# A nanobody against high-potential iron-sulfur protein

The starting design is a nanobody that meets its target, high-potential iron-sulfur protein from Pseudomonadota, with all three binding loops (CDR1, CDR2 and CDR3).

Starting design: QVQLQESGGGLVQPGGSLRLSCAASGSISSINLPGWYRQTPGNQRELVATIHSGGNTYYADSLKGRFTISRENAENTVYLQMNSLKPEDTAIYYCKYIEFHPSYEPEQYWGQGTQVTVSS

Target: MPLTRRHFMILVTSVASTTVLPNGAQAAAPVLSENDPTALALGYKADASKVDKAKFSRYQSGQTCANCQLYQGAAGSEMGPCSTYGGKLVFAKGWCNAYVKKT

Predicted starting complex, target first:
């Protein structure tokens, strides 16, 4: 049926238009760099002991990504996604000024 | 000091679309994290999407690319475009702003919520 081939070509075109969308086969999220512009603005350190306490005076010992509300990594993980950084991976023992205590 | 006004909720059929808006007013810091959360009866609010003032976006895995968060900084407005809606998307949708300061706990502001209902 010639209409079937035309409908198939239309469907192929529709599938091709979805190639501009993020596909489901995604590589692992990149690790957040401490030099990322957002990370610099929020004072992110992969190791919380290295935080610039003079600039980020609200930092308190014990605050880490592991106990942050915005951390999306599994409990006990070494690193996981952070919603502040678009899902880029942060170290669980890190800290930034987006820190909000998990309750 | 931040007031949030949500709009755009309503009733829609499965497969339909809605666009939620959250207009923020008052003293809005330059470093903030707006987002959308949703809640069904008897459950905690769950994260849907966030957009950092620097442009980075985050989406909960359950959305499967159906929702898009965006912001218009000149109007202090955050949008959630919801496509291919399903009955399980039925919830009260809340806008939330988290504002970051170097010396203070982040300030958290919630909107009053807007109902989204996807009929089965």
């Amino acid at each position: 049926m010639p209409l079937t081939r035309r409908h198939f070509m239309i469907l192929v075109t529709s599938v091709a238009s979805t190639t501009v969308l993020p596909n489901g086969a995604q590589a692992a999220a990149p690790v957040l760099s401490e030099n990322d512009p957002t990370a610099l603005a929020l004072g992110y350190k992969a190791d919380a002991s290295k935080v610039d306490k003079a600039k980020f005076s609200r930092y308190q010992s014990g605050q880490t990504c592991a106990n942050c509300q915005l951390y999306q990594g599994a409990a006990g993980s070494e690193m996981g996604p952070c919603s502040t950084y678009g899902g880029k991976l942060v170290f669980a023992k890190g800290w930034c000024n987006a820190y909000v205590k998990k309750t | 000091q931040v007031q949030l006004q949500e709009s755009g909720g309503g009733l829609v059929q499965p497969g339909g679309s809605l666009r939620l808006s959250c207009a923020a007013s008052g003293s809005i810091s330059s470093i903030n994290l707006p987002g959308w959360y949703r809640q069904t009866p008897g459950n905690q609010r769950e994260l849907v999407a966030t957009i950092h003032s620097g442009g980075n976006t985050y989406y909960a895995d359950s959305l499967k690319g159906r929702f898009t968060i965006s912001r218009e900084n000149a109007e202090n407005t955050v949008y959630l475009q919801m496509n291919s809606l399903k009955p399980e998307d039925t919830a009260i949708y809340y806008c939330k702003y988290i504002e970051f300061h170097p010396s203070y706990e982040p300030e958290q502001y919630w909107g009053q919520g807007t109902q989204v209902t996807v009929s089965s």

Numbering runs sequentially along each chain and follows no antibody scheme. All structures and rankings here are predictions of interface quality, and none is backed by experiment.

The binder's CDR1 lies against target Leu42, Leu70 and Thr84, while CDR2 covers the target stretch from Ser83 to Gly87. CDR3 reaches from target Leu42 across to Arg58 and the loop from Asn97 to Val100. Each trial is compared with the baseline, the best design so far. Substitutions are always in the binder.

## CDR3 and the surface around target Arg58

Trial 1. Glu105 forms a salt bridge with target Arg58. What happens with proline in place of Glu105?

Prediction: The variant ranks lower and has no reliable binding pose. Proline removes the charge and restricts the backbone, and the starting design may have too little other support to absorb that.

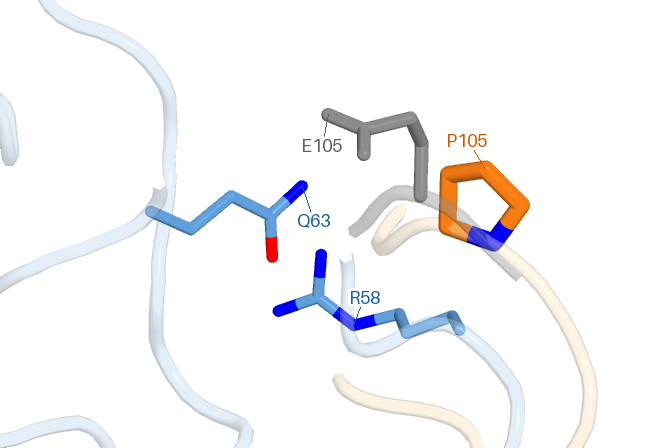
Proline in place of Glu105, overlaid on the baseline pose near target Arg58 and Gln63, with the old side chain gray, the new one orange and target residues blue. These views use one predicted model apiece and draw its polar contacts as dashes; the text goes by what most predictions agree on, which may be fewer bonds.

Trial 2. Phe100 rests against target Leu42 and Ala98. How does leucine in place of Phe100 fare?

Prediction: It comes out behind, and its placement is uncertain. Leucine is still hydrophobic but smaller, so it may fill this patch less well in the starting design.

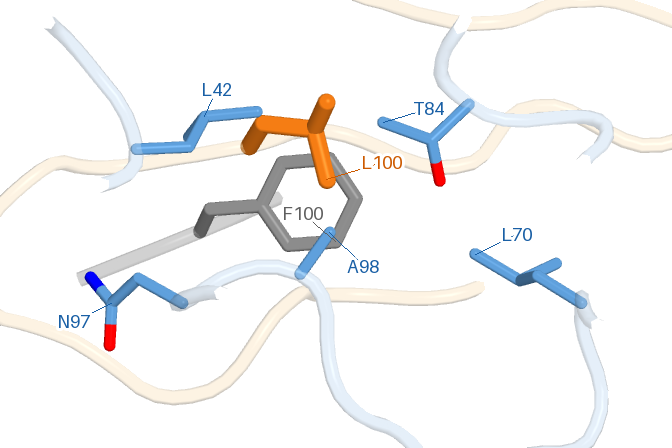
Leucine in place of Phe100, with target Leu42, Leu70 and Ala98.

Trial 3. Ser103 only grazes target Ser57 and Arg58. What is the effect of tyrosine in place of Ser103?

Prediction: The substitution is expected to reduce affinity, and no dependable pose emerges. So slight an original contact does not explain this, though a bulky ring might disturb the loop.

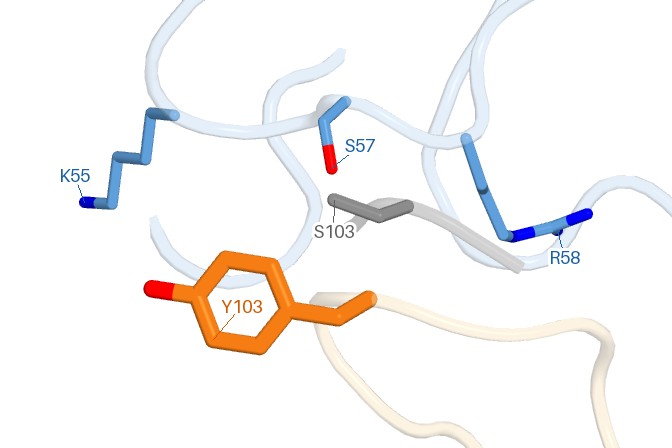
Tyrosine in place of Ser103, beside target Lys55, Ser57 and Arg58.

## CDR3 together with the neighboring loops

Trial 4. His52 leans on target Thr38, and Glu105 pairs with target Arg58. What follows from alanine in place of His52 and proline in place of Glu105?

Prediction: The pair scores below the baseline, with no settled pose. The proline already ranks lower alone, so alanine's own effect is unknown.

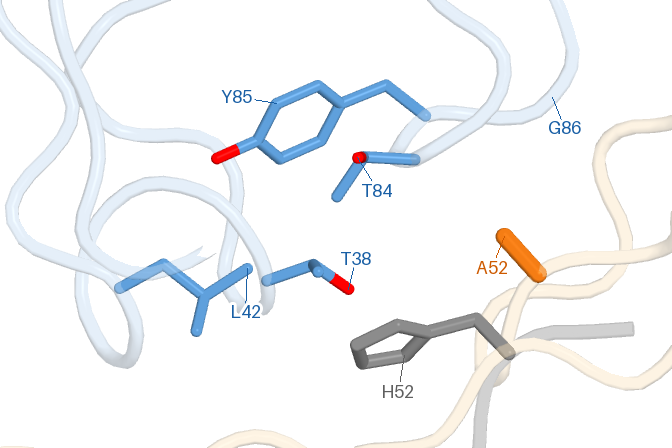
Alanine in place of His52, near target Thr38, Leu42 and Thr84.

Trial 5. Phe100 touches target Leu42 and Ala98, while Ser103 brushes target Ser57 and Arg58. How do leucine in place of Phe100 and threonine in place of Ser103 perform?

Prediction: This variant is expected to be a weaker binder and cannot be placed with confidence. Threonine does not make up for the leucine here.

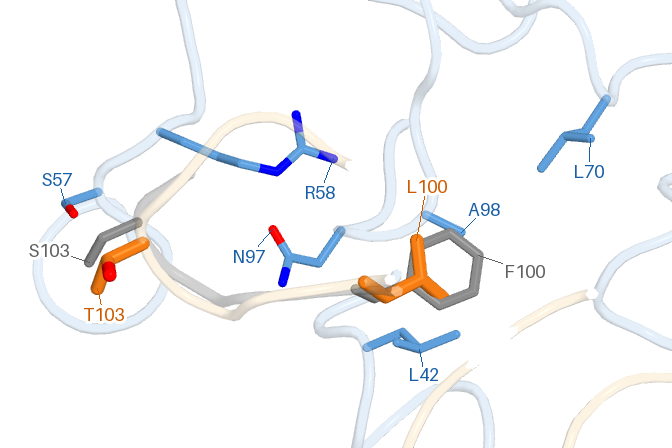
Leucine in place of Phe100 and threonine in place of Ser103, with target Leu42, Ser57, Arg58 and Ala98.

Trial 6. Ile31 meets target Leu42, Phe100 meets target Leu42 and Ala98, and Pro106 meets target Arg58 and Val100. What about valine in place of Ile31, tyrosine in place of Phe100 and leucine in place of Pro106?

Prediction: The combination ranks lower, without a trustworthy pose. A shorter side chain, an added hydroxyl or a looser backbone could each be responsible.

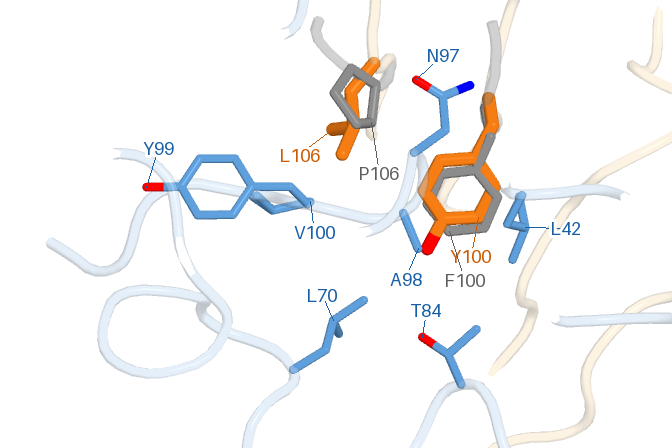
Tyrosine in place of Phe100 and leucine in place of Pro106, overlaid near target Leu42, Ala98 and Val100.

Trial 7. Thr50 hydrogen-bonds to the backbone of target Ser83, and Phe100 covers target Leu42 and Ala98. Where do asparagine in place of Thr50 and lysine in place of Phe100 leave the design?

Prediction: It falls behind, and its pose is unresolved. A charge probably suits that nonpolar patch poorly, although asparagine may also upset the hydrogen bond.

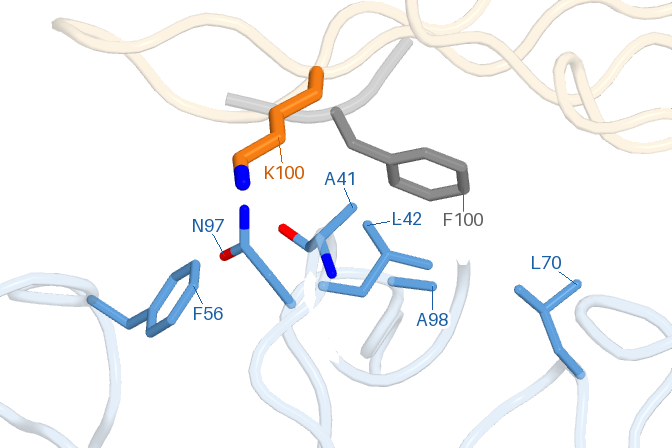
Lysine in place of Phe100, overlaid near target Leu42, Leu70 and Ala98.

Trial 8. Phe100 sits on target Leu42 and Ala98, Ser103 skims target Ser57 and Arg58, and Pro106 contacts target Arg58 and Val100. What comes of arginine in place of Phe100, lysine in place of Ser103 and valine in place of Pro106?

Prediction: These are expected to reduce affinity, and no clear pose is found. Added positive charge near target Arg58 and Leu42 is a plausible cause, but no substitution is isolated.

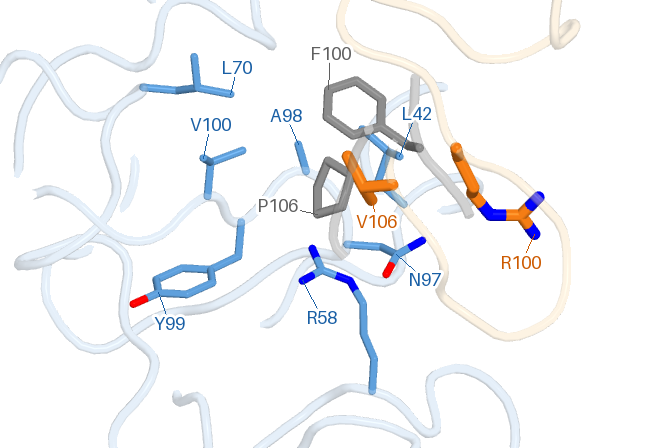
Valine in place of Pro106 and arginine in place of Phe100, overlaid near target Leu42, Arg58 and Val100.

Trial 9. Lys96 hydrogen-bonds to target Gln69, and Ser103 lightly touches target Ser57 and Arg58. How do glutamate in place of Lys96 and glycine in place of Ser103 compare?

Prediction: They score below the baseline, leaving the pose in doubt. Glutamate cannot donate a hydrogen bond as lysine does, and glycine may loosen the loop.

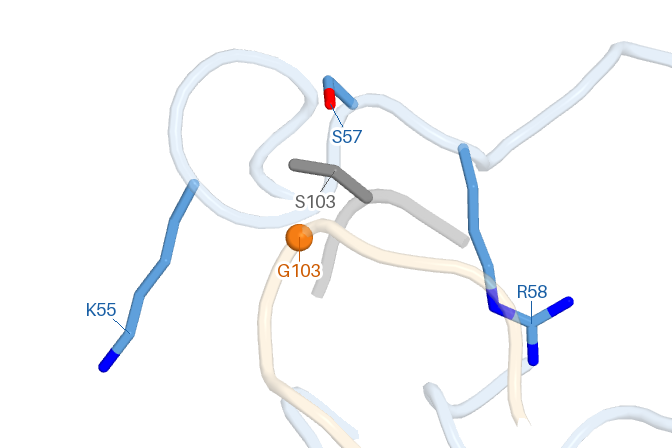
Glycine in place of Ser103, overlaid beside target Lys55, Ser57 and Arg58.

Trial 10. Tyr58 spreads over target Gln72, Ser83, Gly86 and Gly87, Lys96 bonds to target Gln69, and Ser103 grazes target Ser57 and Arg58. What results from leucine in place of Tyr58, threonine in place of Lys96 and histidine in place of Ser103?

Prediction: The variant ranks lower and has no convincing placement. Losing a broad ring or lysine's reach could matter, but their effects cannot be separated.

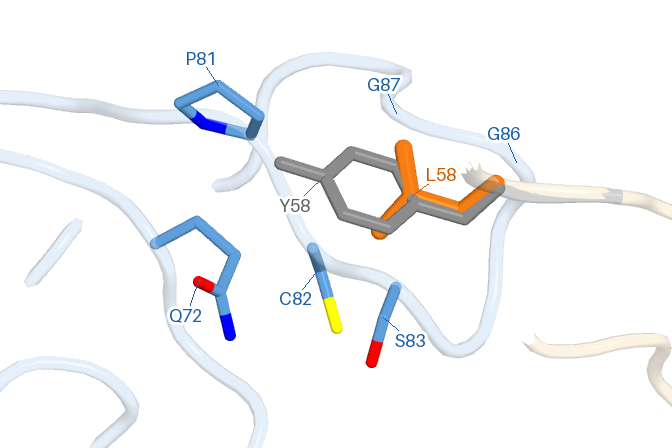
Leucine in place of Tyr58, overlaid near target Gln72, Ser83, Gly86 and Gly87.

## CDR1 and the surface around target Leu70

Trial 11. Leu33 nestles against target Leu70 and Thr84. What does tryptophan in place of Leu33 do?

Prediction: It is expected to make a weaker binder, with no reliable pose. The large ring probably crowds a space that fits leucine.

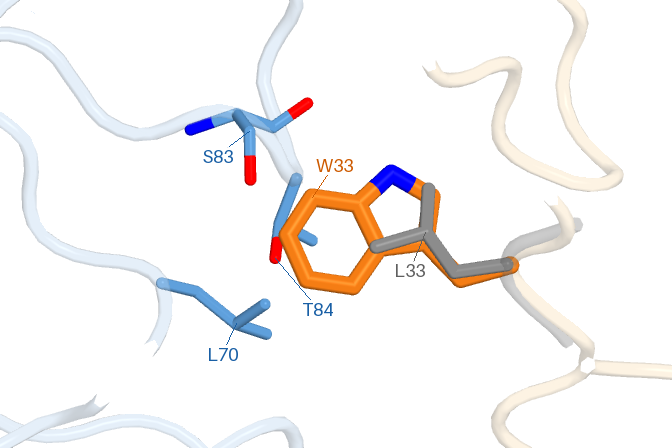
Tryptophan in place of Leu33, overlaid near target Leu70, Ser83 and Thr84.

Trial 12. Pro34 makes no lasting contact with the target. How does alanine in place of Pro34 fare?

Prediction: It ranks far higher and becomes the baseline. Alanine makes no lasting contact either, and Leu33 loses its contact with target Thr84, so the contacts do not explain the gain. Alanine restores a backbone NH and relaxes proline's constraint, which may help the binder adopt a better shape.

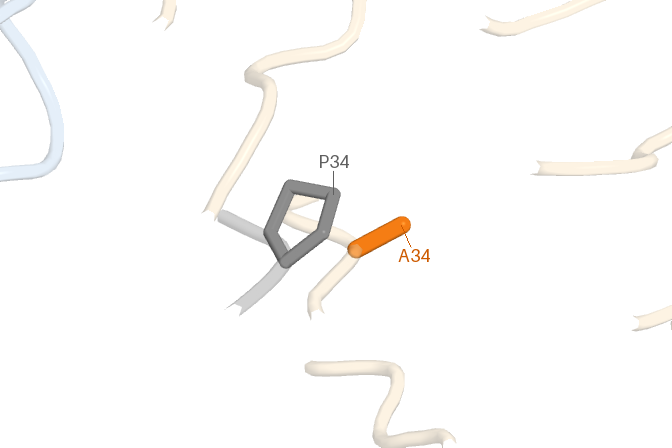
Alanine in place of Pro34, with no target residue close enough to be drawn.

## CDR2 and the surface around target Thr84

Trial 13. In this baseline, His52 only brushes target Thr38, Leu42 and Thr84, and Ser103 grazes target Ser57 and Arg58. What happens with asparagine in place of His52 and threonine in place of Ser103?

Prediction: The pair comes out ahead, and both are carried forward. Asn52 hydrogen-bonds to the backbone of target Thr84, while Thr103 remains at the margin. The new bond is a plausible reason, though asparagine is not tested alone.

Elsewhere, Ile31 and Phe100 gain contact with target Leu42, and Leu33 regains target Thr84. Asn56 leaves target Tyr85, Ile98 leaves target Val100, and Pro102 loses a backbone bond to target Arg58.

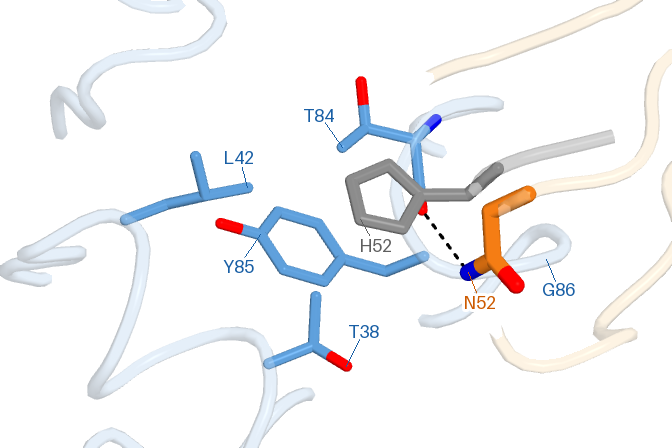
Asparagine in place of His52, with target Thr38, Leu42 and Thr84.

## CDR3 and the surface around target Asn97

Trial 14. Phe100 now touches target Leu42, Leu70 and Ala98, His101 makes a backbone hydrogen bond to target Asn97, and Glu105 pairs with target Arg58. What follows from leucine in place of Phe100, tyrosine in place of His101 and proline in place of Glu105?

Prediction: The variant scores above the baseline and replaces it. Leu100 still covers target Leu42 and Ala98, Tyr101 keeps the backbone bond, and Pro105 lies against target Arg58. The backbones of Pro102 and Tyr104 now also bond to target Asn97, and framework Leu47 reaches target Gln72. Ile31 loses target Leu42, and Tyr58 loses target Ser83 and Gly86.

Together, the substitutions may shape CDR3 to fit around target Asn97. The leucine and proline each rank lower alone in the starting design, so their effects appear to depend on the surrounding sequence.

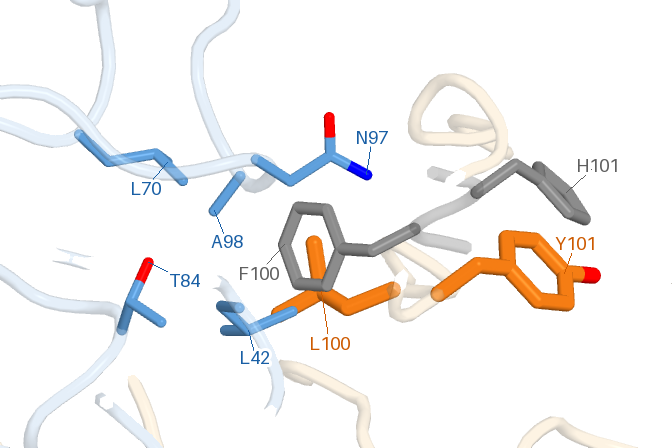
Leucine in place of Phe100 and tyrosine in place of His101, with target Leu42, Asn97 and Ala98.

Trial 15. Tyr101 and Tyr104 bond through their backbones to target Asn97, and Pro106 rests on target Ala98 and Val100. How do histidine in place of Tyr101, arginine in place of Tyr104 and alanine in place of Pro106 perform?

Prediction: They rank far lower, with no dependable pose, and are dropped. Backbone bonds depend on loop shape, which losing the proline or the tyrosines may disturb. Arginine also adds positive charge near target Arg58.

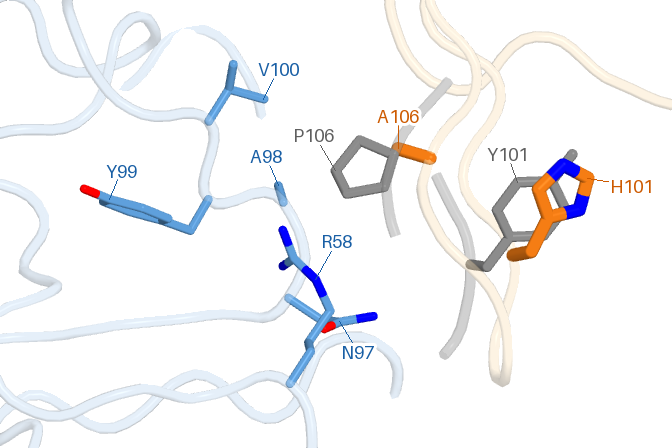
Alanine in place of Pro106 and histidine in place of Tyr101, overlaid near target Arg58, Asn97, Ala98 and Val100.

Trial 16. Ile98 touches target Leu70. What is the effect of valine in place of Ile98?

Prediction: The two designs rank about level, and the baseline keeps isoleucine. The shorter valine has no lasting target contact, suggesting that this one contributes little.

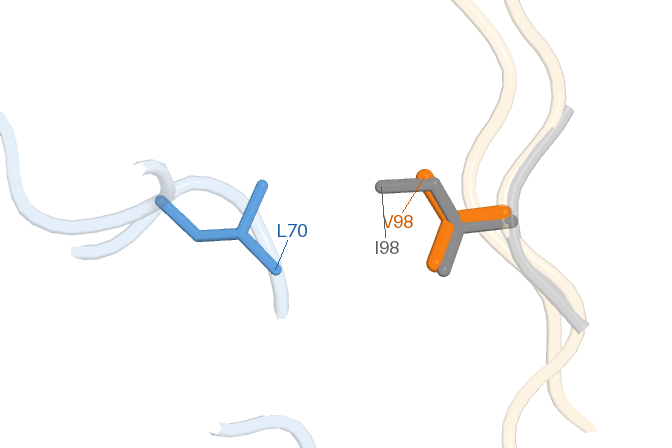
Valine in place of Ile98, beside target Leu70.

## The whole interface

The best design comes from trial 14. It ranks far higher than the start and has a confidently predicted interface. It carries Ala34, Asn52, Leu100, Tyr101, Thr103 and Pro105.

Final design: QVQLQESGGGLVQPGGSLRLSCAASGSISSINLAGWYRQTPGNQRELVATINSGGNTYYADSLKGRFTISRENAENTVYLQMNSLKPEDTAIYYCKYIELYPTYPPEQYWGQGTQVTVSS

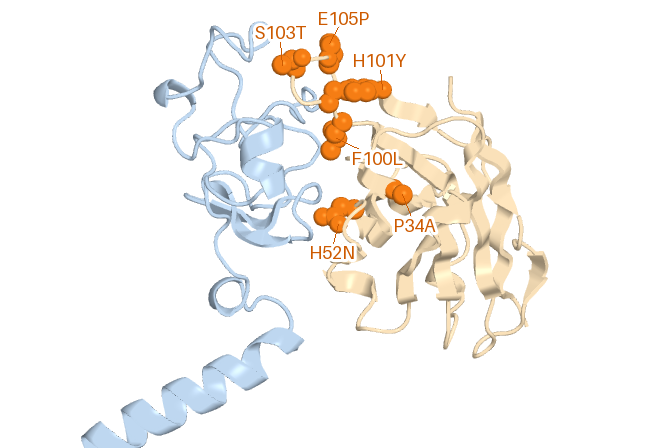
The final complex, with the target pale blue, the binder pale orange and the side chains that differ from the start as orange spheres.

The predictions favor moderately sized hydrophobic side chains on the target's nonpolar patches: binder Leu33 on target Leu70, and binder Leu100 on target Leu42 and Ala98. Binder Tyr58 lays its ring over target Gln72, Pro81 and Gly87. Among the polar contacts, binder Asn52 bonds to the backbone of target Thr84, and binder Lys96 to target Gln69.

They also favor a CDR3 that presents the backbone of binder residues 101, 102 and 104 to target Asn97, with Pro105 against target Arg58 and Pro106 against target Ala98 and Val100. A salt bridge to target Arg58 is not required in that setting. The clearest single gain comes from alanine at binder position 34, which has no steady target contact.

On the starting design, the predictions argue against keeping proline at binder position 34 and against tryptophan at 33 or tyrosine at 103. Positive charge at binder position 100 and replacement of Tyr58, Lys96 or Pro106 also look unfavorable, though that evidence comes only from combined substitutions.